The target is a BMC domain-containing protein from Bacillaceae.

Target sequence: MRKTVGMIETIGIATAIEATDRMLKTADVKLFQVNKTDPALITTYIAGDVTAVYAAIEVGKQTAEQTGALVAYSVISAADGQTLERLIVE

Starting nanobody, numbered sequentially along its chain: EVQLVESGGGVVQPGGSLRLSCAASGFTVGDNDMYWYRQAAGIERELIASIYASGSITYVDSVKGRFTISRDNSENTMYLQMNSLRAEDTGLYYCTAPVRLQYNGYHMSGRTYWGQGTLVTVSS

The predicted pose of the binder on its target:
């Protein structure tokens, strides 16, 4: 089944935790990956129905913007399951 | 190509005034939320003023009544008028904008852009 994937990239673990918590509470989405990169970049990945992911990303975006910690965000609608598996690597 | 360039910083005495400018290219100032931050040495960046695409404006309490954020869409520029400056206002001032970069039928993306900063020094 096709799923929508959202990504939000923030500076600092505290902002990442707050943004993720608010995203998960706002919409029916699942957190499936968190990557940490130099020196404090945190990338959080969520999945769900298109409406849920858009709503969650909007909330996460706004949360990170309040502290100046938002770096980037992305939403990919109708991603193929094999595409998700190949792109998500630890 | 998205760019933000701050200008207008300098050295002023306490009680003085400065007007900062944030010239934008690669997006329309009036269509985006935009923000001013400042950073004093050894301290995390502090959000001080916001102007939203809607036209709504907010300030942190420490600058309310002294600073005025504005924009001029014909110049594609955001401004920060700073009056009654204090020593505590010394720092590097940044403008930022979260800009939507890609928007089509199956994905959307955006990124926050920052200027290089303009230094404000308030000293006796």
């Amino acid at each position: 089944m096709r799923k929508t994937v959202g990504m939000i990239e923030t500076i600092g673990i505290a902002t990442a935790i707050e943004a993720t918590d608010r995203m998960l509470k706002t919409a029916d989405v699942k957190l499936f990956q968190v990557n940490k990169t130099d020196p404090a970049l945190i990338t959080t990945y969520i999945a769900g129905d298109v409406t849920a992911v858009y709503a969650a990303i909007e909330v996460g975006k706004q949360t990170a913007e309040q502290t100046g910690a938002l770096v980037a965000y992305s939403v990919i609608s109708a991603a193929d399951g094999q595409t998700l598996e190949r792109l998500i690597v630890e | 190509e998205v760019q933000l360039v701050e200008s207008g910083g300098g050295v002023v005495q306490p009680g003085g005034s400065l007007r900062l400018s944030c010239a934008a290219s690669g997006f329309t100032v009036g269509d985006n939320d935009m923000y001013w931050y400042r950073q004093a040495a050894g301290i995390e960046r502090e959000l001080i003023a916001s102007i939203y695409a809607s036209g709504s404006i907010t300030y942190v309490d420490s600058v309310k009544g002294r600073f005025t954020i504005s924009r001029d869409n014909s110049e594609n520029t955001m401004y920060l008028q700073m009056n009654s400056l204090r020593a505590e206002d010394t720092g590097l001032y940044y403008c930022t904008a979260p800009v939507r970069l890609q928007y089509n039928g199956y994905h959307m993306s955006g990124r926050t852009y920052w200027g290089q900063g303009t230094l404000v020094t308030v000293s006796s």

All structures and binding effects here come from computation, not measurement.

## Mutant 1: Y35F and G110A

In the binder's CDR1, Tyr35 hydrogen-bonds to target Glu65, while CDR3's Gly110 pairs backbone to backbone with target Tyr73. With Y35F and G110A, is the nanobody predicted to be a stronger binder or a weaker one?

A stronger one, and it becomes the working design. Phe35 rests against target Glu65, and Ala110 adds packing on Tyr73 to its backbone bond. Either mutation could be responsible.

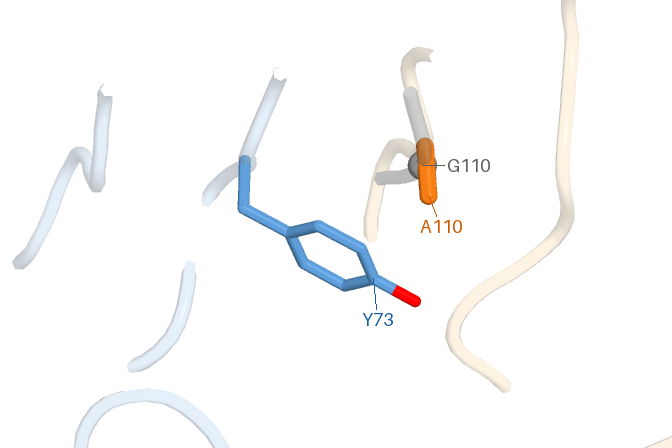
G110A beside target Tyr73, with the old side chain gray, the new one orange and the target blue. In every panel, a dashed line is a polar contact in that particular model; the text follows the consensus of the predictions, so the two can differ.

## Mutant 2: S109L and T112I

In CDR3, Ser109 touches target Ser74, and Thr112 hydrogen-bonds to the backbone of target Leu70 and Val71. Together, are S109L and T112I harmful or helpful?

Neither, the prediction suggests, so they are not kept. Leu109 only grazes the target. Ile112 loses the Leu70 bond but packs against target Leu70, Val71 and Tyr73, perhaps an even trade.

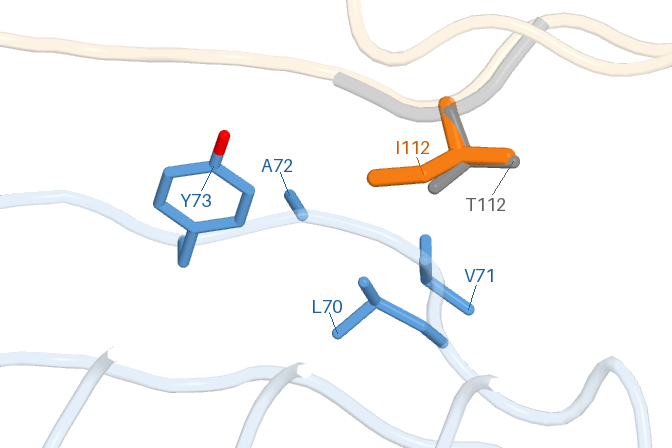
T112I with target Leu70, Val71, Ala72 and Tyr73.

## Mutant 3: T112D

Besides its hydrogen bonds, binder Thr112 leans on target Val71. With T112D, is the binder expected to become less sticky toward the target?

Yes, far less sticky, and no reliable bound arrangement emerges. Aspartate cannot donate a hydrogen bond as threonine's hydroxyl does, and its charge probably sits poorly beside the target's backbone carbonyls.

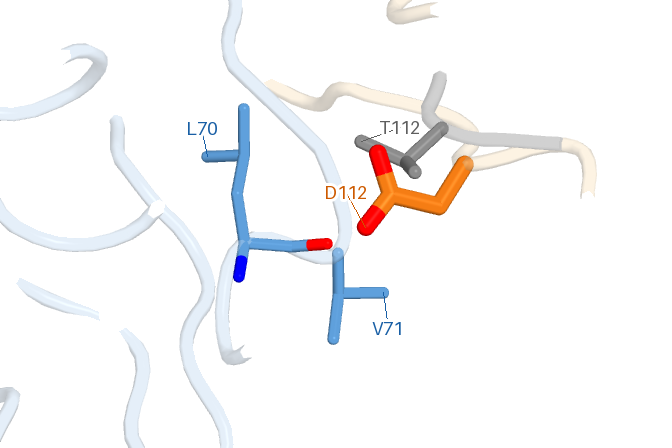
T112D overlaid on the working design's pose, near target Leu70 and Val71.

## Mutant 4: Y106T

CDR3's Tyr106 shares a backbone hydrogen bond with target Ser77 and lies against Ala78. Might Y106T weaken predicted binding?

No, binding comes out about equivalent, and Tyr106 stays. Thr106 gives up the contact with target Ala78 but holds the backbone bond, suggesting that the ring adds little.

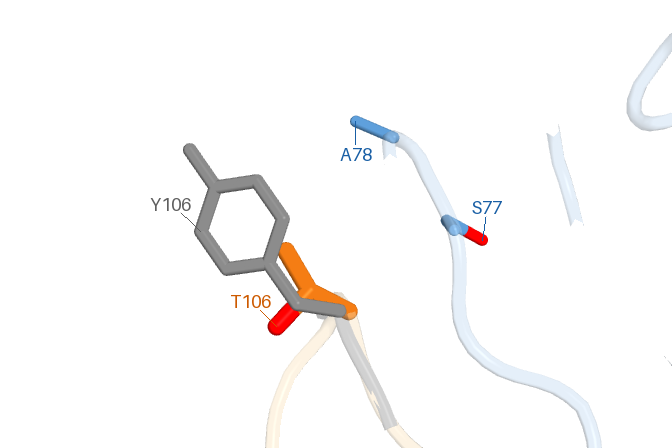
Y106T beside target Ser77 and Ala78.

## Mutant 5: F35D

Binder Phe35 sits against target Glu65. Which better describes the F35D mutant, a stronger binder than the working design or a weaker one?

A weaker one, by prediction. Its placement on the target is uncertain, but a carboxylate here would probably repel Glu65, which already has the binder's Asp33 nearby.

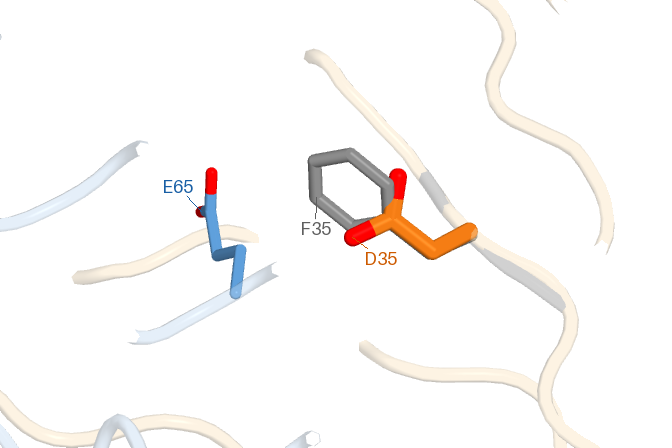
F35D overlaid on the working design's pose, next to target Glu65.

## Mutant 6: T112W

Binder Thr112 lies close along the backbone of target Leu70 and Val71. Does the bulky T112W mutation help or harm?

It does great harm to predicted binding, leaving no dependable model of the complex. The indole likely cannot fit where a compact, branched side chain does, and the hydroxyl is gone too.

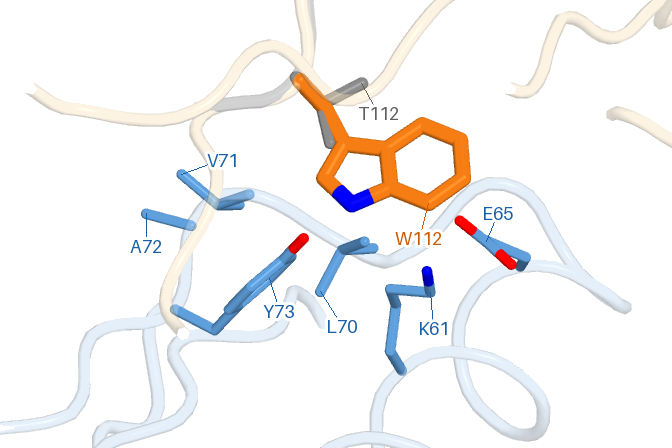
T112W overlaid on the working design's pose, among target Lys61, Glu65 and Leu70 through Tyr73.

## Mutant 7: H107S and S109Y

In CDR3, His107 contacts target Ile76, and Ser109 contacts target Ser74. Do H107S and S109Y make the binder less sticky?

No, it is predicted to be stickier, and both join the working design. Ser107 still meets Ile76, while Tyr109 spreads over target Met7, Ala72 and Ser74. Between them, binder Met108 gains a backbone bond to target Ser74 and loses touch with Tyr54. The new ring's wider coverage is a plausible cause, though this pair cannot establish that.

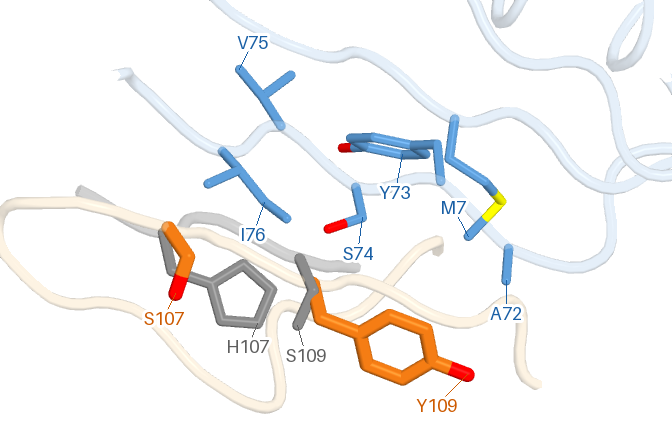
H107S and S109Y with target Met7 and Ala72 through Ile76.

## Mutant 8: A110G

Binder Ala110 both bonds to the backbone of target Tyr73 and packs against that residue. Would removing its methyl group through A110G make a weaker binder?

Yes, a far weaker one in the prediction, with no trustworthy pose. Glycine offers no side chain for packing, and its flexibility may loosen the pairing between CDR3 and the target's strand.

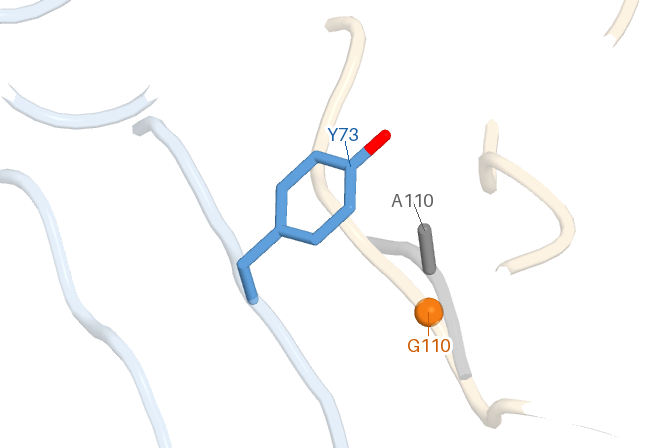
A110G overlaid on the working design's pose, beside target Tyr73.

## Mutant 9: M108E

CDR3's Met108 lies against target Tyr73, Ser74 and Val75, with backbone bonds to the last two. Is the M108E mutant a stronger or a weaker binder?

Stronger, as modelled, and it becomes the working design. Glu108 keeps the backbone bonds and the packing on target Tyr73, and now hydrogen-bonds to that tyrosine. A carboxylate suits a phenolic hydroxyl, which may outweigh the loss of a salt bridge between binder Asp33 and target Lys61.

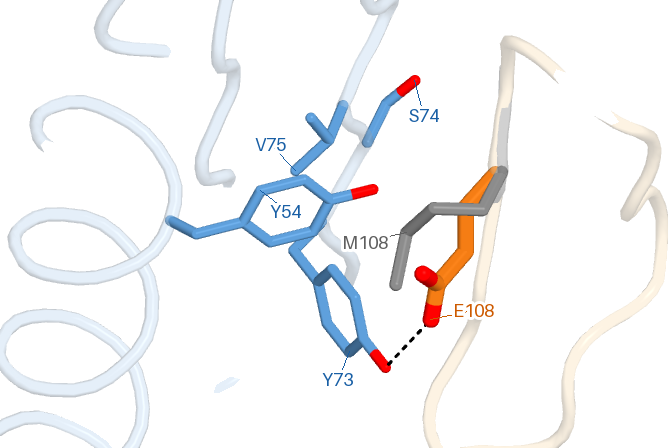
M108E with target Tyr54, Tyr73, Ser74 and Val75.

## Mutant 10: E108W

Binder Glu108 now accepts a hydrogen bond from target Tyr73. Is E108W harmful or helpful?

Very harmful, according to the prediction. Yet Trp108 packs broadly on target Tyr54, Tyr73, Ser74 and Val75 and hydrogen-bonds to Tyr54, while binder Asp33 regains its salt bridge. The lost bond to Tyr73 may matter, but the contacts do not explain so large a drop.

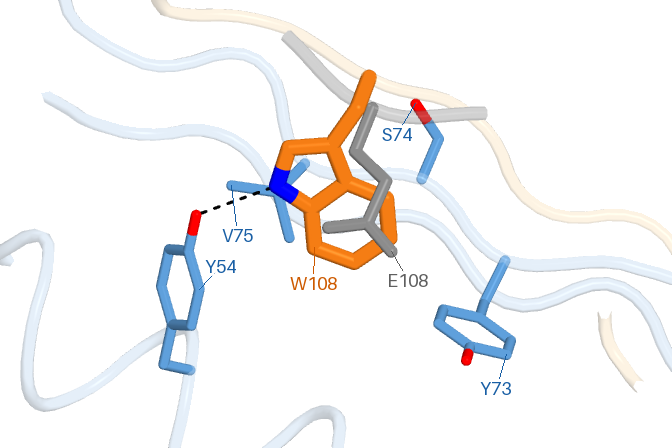
E108W with target Tyr54, Tyr73, Ser74 and Val75.

## Mutant 11: A110G alongside Glu108

Ala110 still rests on target Tyr73 in the working design, which now carries Glu108. Does A110G make this binder less sticky?

Yes, it is computed to be less sticky. Gly110 retains the backbone bond but not the packing, and binder Tyr109 loses contact with target Ala72. The methyl group seems to help seat this stretch of the loop.

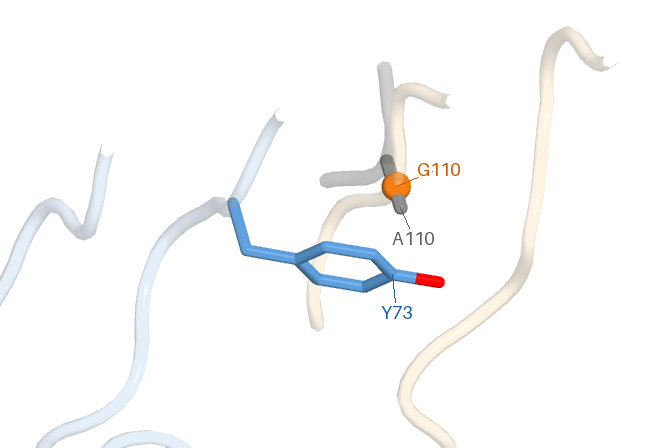
A110G beside target Tyr73.

## Mutant 12: A110M

Binder Ala110 meets target Tyr73 with the shortest of hydrocarbon side chains. Might lengthening it through A110M weaken binding?

Yes, predicted binding is much weaker, and the binder cannot be placed with confidence. Methionine's flexible chain may be costly to settle here, but no contacts are available to confirm a cause.

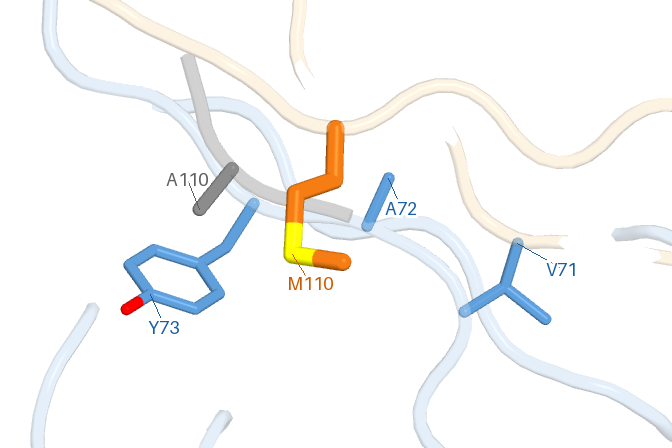
A110M with target Val71, Ala72 and Tyr73.

## Mutant 13: P98L

Near the start of CDR3, Pro98 only brushes target Glu65 and Tyr73. Which does P98L give, a stronger binder or a weaker one?

A stronger one is predicted, and the mutation is carried forward. Leu98 reaches target Lys61, Leu70 and Tyr73, probably filling a largely nonpolar space between the target's helix and strand that proline leaves open.

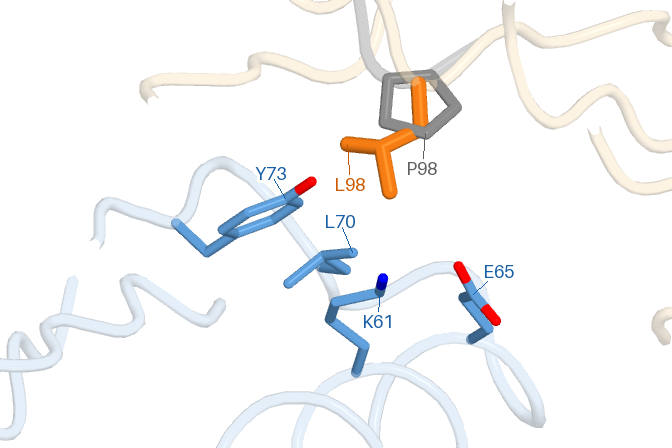
P98L among target Lys61, Glu65, Leu70 and Tyr73.

## Mutant 14: S107H

Binder Ser107 now makes only glancing contact with target Val75 and Ile76. Is restoring histidine through S107H helpful or harmful?

Neither, it appears from the model, so Ser107 remains. His107 hydrogen-bonds to target Ser74 and packs against Ile76 without evident benefit. This points to Tyr109 as the likelier source of the gain in mutant 7.

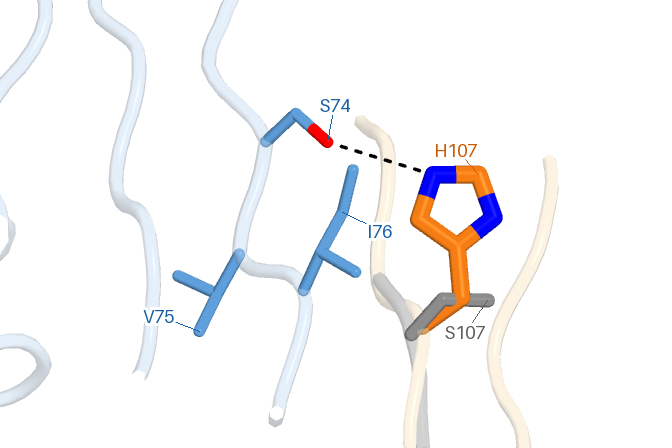
S107H beside target Ser74, Val75 and Ile76.

## Mutant 15: E108Y and T112Y

In the working design, Glu108 hydrogen-bonds to both Tyr54 and Tyr73 of the target, and Thr112 to the backbone of target Leu70. With E108Y and T112Y, does the binder lose stickiness?

Yes, it is expected to lose a great deal. Tyr108 lies on target Tyr73 and Val75, and Tyr112 on target Glu65, Leu70 and Val71. Backbone pairing survives, but those side-chain hydrogen bonds vanish. Aromatic packing seems a poor substitute, though neither mutation can be singled out.

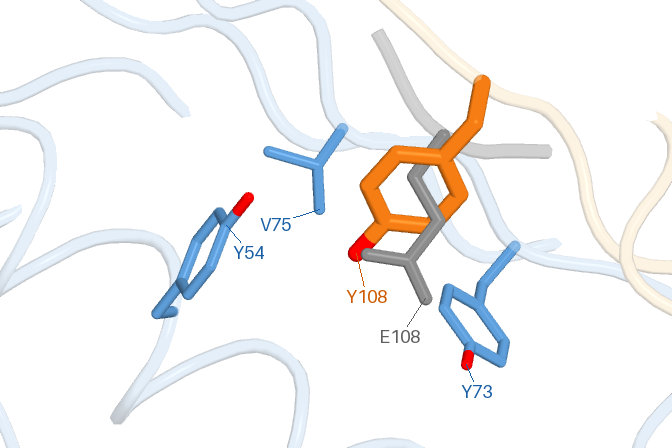
E108Y with target Tyr54, Tyr73 and Val75.

## Mutant 16: Y109F

Binder Tyr109 covers target Ala72. Would dropping its hydroxyl through Y109F make a weaker binder?

Not weaker, just equivalent in the prediction, and Tyr109 is retained. Phe109 makes the same contact, so the ring is probably the part that counts.

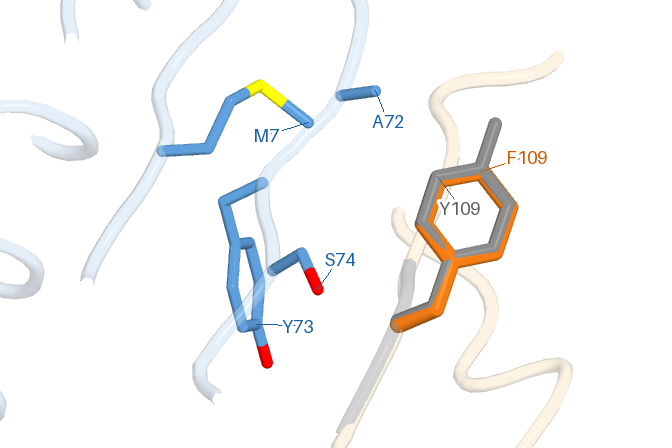
Y109F with target Met7, Ala72, Tyr73 and Ser74.

## Mutant 17: A110Y

Ala110 shares target Tyr73 as a packing partner with the binder's Leu98 and Glu108. Is the A110Y mutant a stronger or a weaker binder than the working design?

Neither; it is predicted to bind equivalently and is not adopted. Tyr110 keeps alanine's contacts, and binder Tyr109 reaches target Met7, but Glu108 loses its hold on Tyr73 and packs on target Tyr54. A flat ring evidently fits, with gains and losses that may cancel.

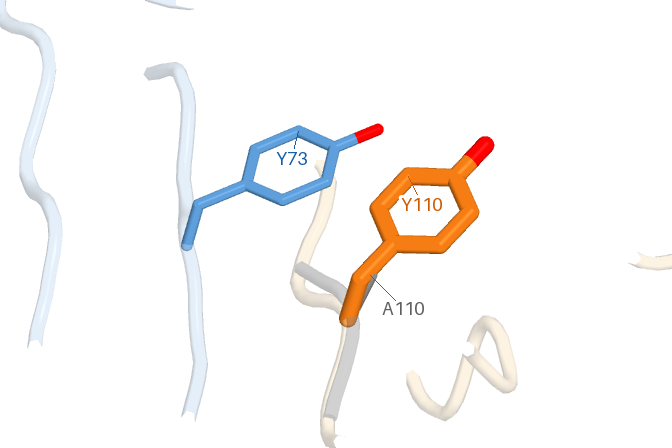
A110Y beside target Tyr73.

## Mutant 18: A110F

A110F puts a ring without a hydroxyl where binder Ala110 touches target Tyr73. Is it harmful or helpful?

Neither, as computed, and Ala110 stays. Phe110 preserves the backbone bond and packing, while binder Glu108 again parts from Tyr73. New contacts elsewhere, including a salt bridge from binder Asp33 to target Lys61, may compensate.

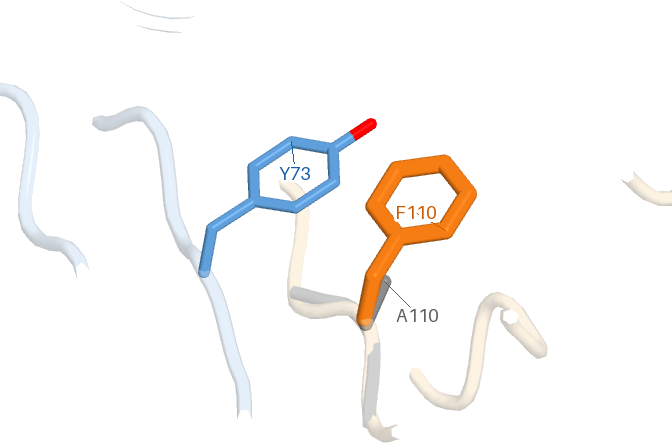
A110F beside target Tyr73.

## Mutant 19: L98I and R111L

In CDR3, Leu98 nestles against target Lys61, Leu70 and Tyr73, while Arg111 skims target Glu9, Val71 and Ala72. Do L98I and R111L leave the binder less sticky?

Yes, less sticky by prediction, so both are dropped. Ile98 exchanges target Lys61 for Glu65, and Leu111 contacts target Ala72 as binder Tyr109 loses it. The altered branching, that lost ring contact or the removal of a positive charge near Glu9 could each contribute.

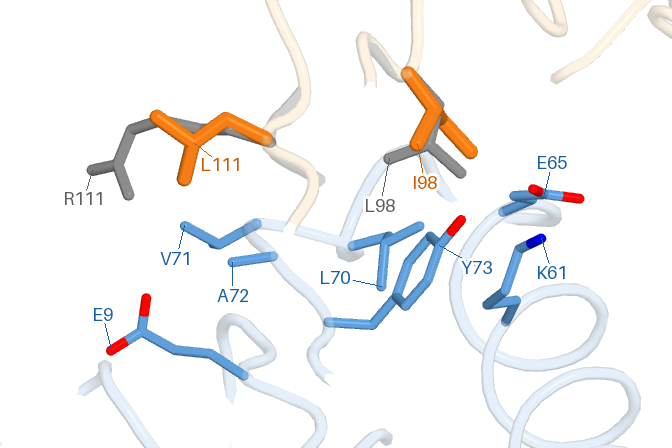
L98I and R111L with target Glu9, Lys61, Glu65 and Leu70 through Tyr73.

## The final design

The best design overall is mutant 13, carrying Y35F, P98L, H107S, M108E, S109Y and G110A. It is predicted to bind far better than the start, with a confidently modelled interface.

Final sequence: EVQLVESGGGVVQPGGSLRLSCAASGFTVGDNDMFWYRQAAGIERELIASIYASGSITYVDSVKGRFTISRDNSENTMYLQMNSLRAEDTGLYYCTALVRLQYNGYSEYARTYWGQGTLVTVSS

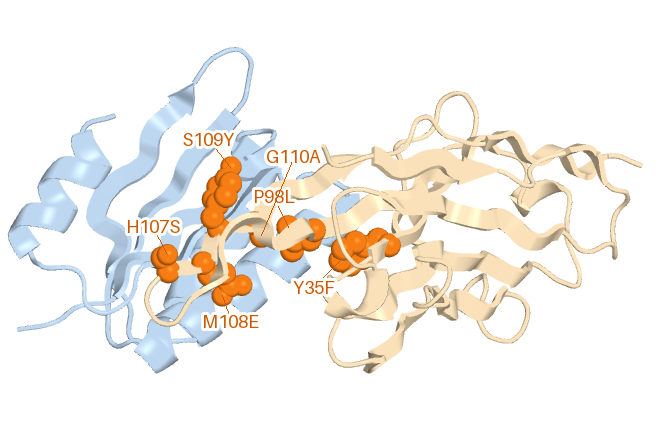
The final complex, with the target pale blue, the binder pale orange and side chains that differ from the start as orange spheres.

## What this target wants

The predictions favor a CDR3 that runs along the target's strand, with binder positions 106, 108, 110 and 112 pairing backbone to backbone with target Ser77, Val75, Tyr73 and Val71, respectively.

Along that stretch of the binder, they favor glutamate at 108 to hydrogen-bond with target Tyr54 and Tyr73, and probably an aromatic ring at 109 over target Ala72. Position 110 needs packing on Tyr73, for which alanine suffices and phenylalanine or tyrosine does about as well. Position 112 suits compact, branched threonine, with isoleucine apparently tolerated. The side chains at 106 and 107 seem to matter little.

Toward the target's helix, leucine is preferred at binder position 98, against target Lys61, Leu70 and Tyr73. An uncharged ring at 35 lies on target Glu65, while framework Tyr37, Leu47 and Trp114, which are never varied, meet target Glu65, Gln66 and Gly68.

The predictions argue against aspartate at binder positions 35 and 112, tryptophan at 108 or 112, tyrosines at both together, glycine or methionine at 110, and the pairing of Ile98 with Leu111. They favor side chains matched to their partners in shape and polarity over those that merely touch more of the target.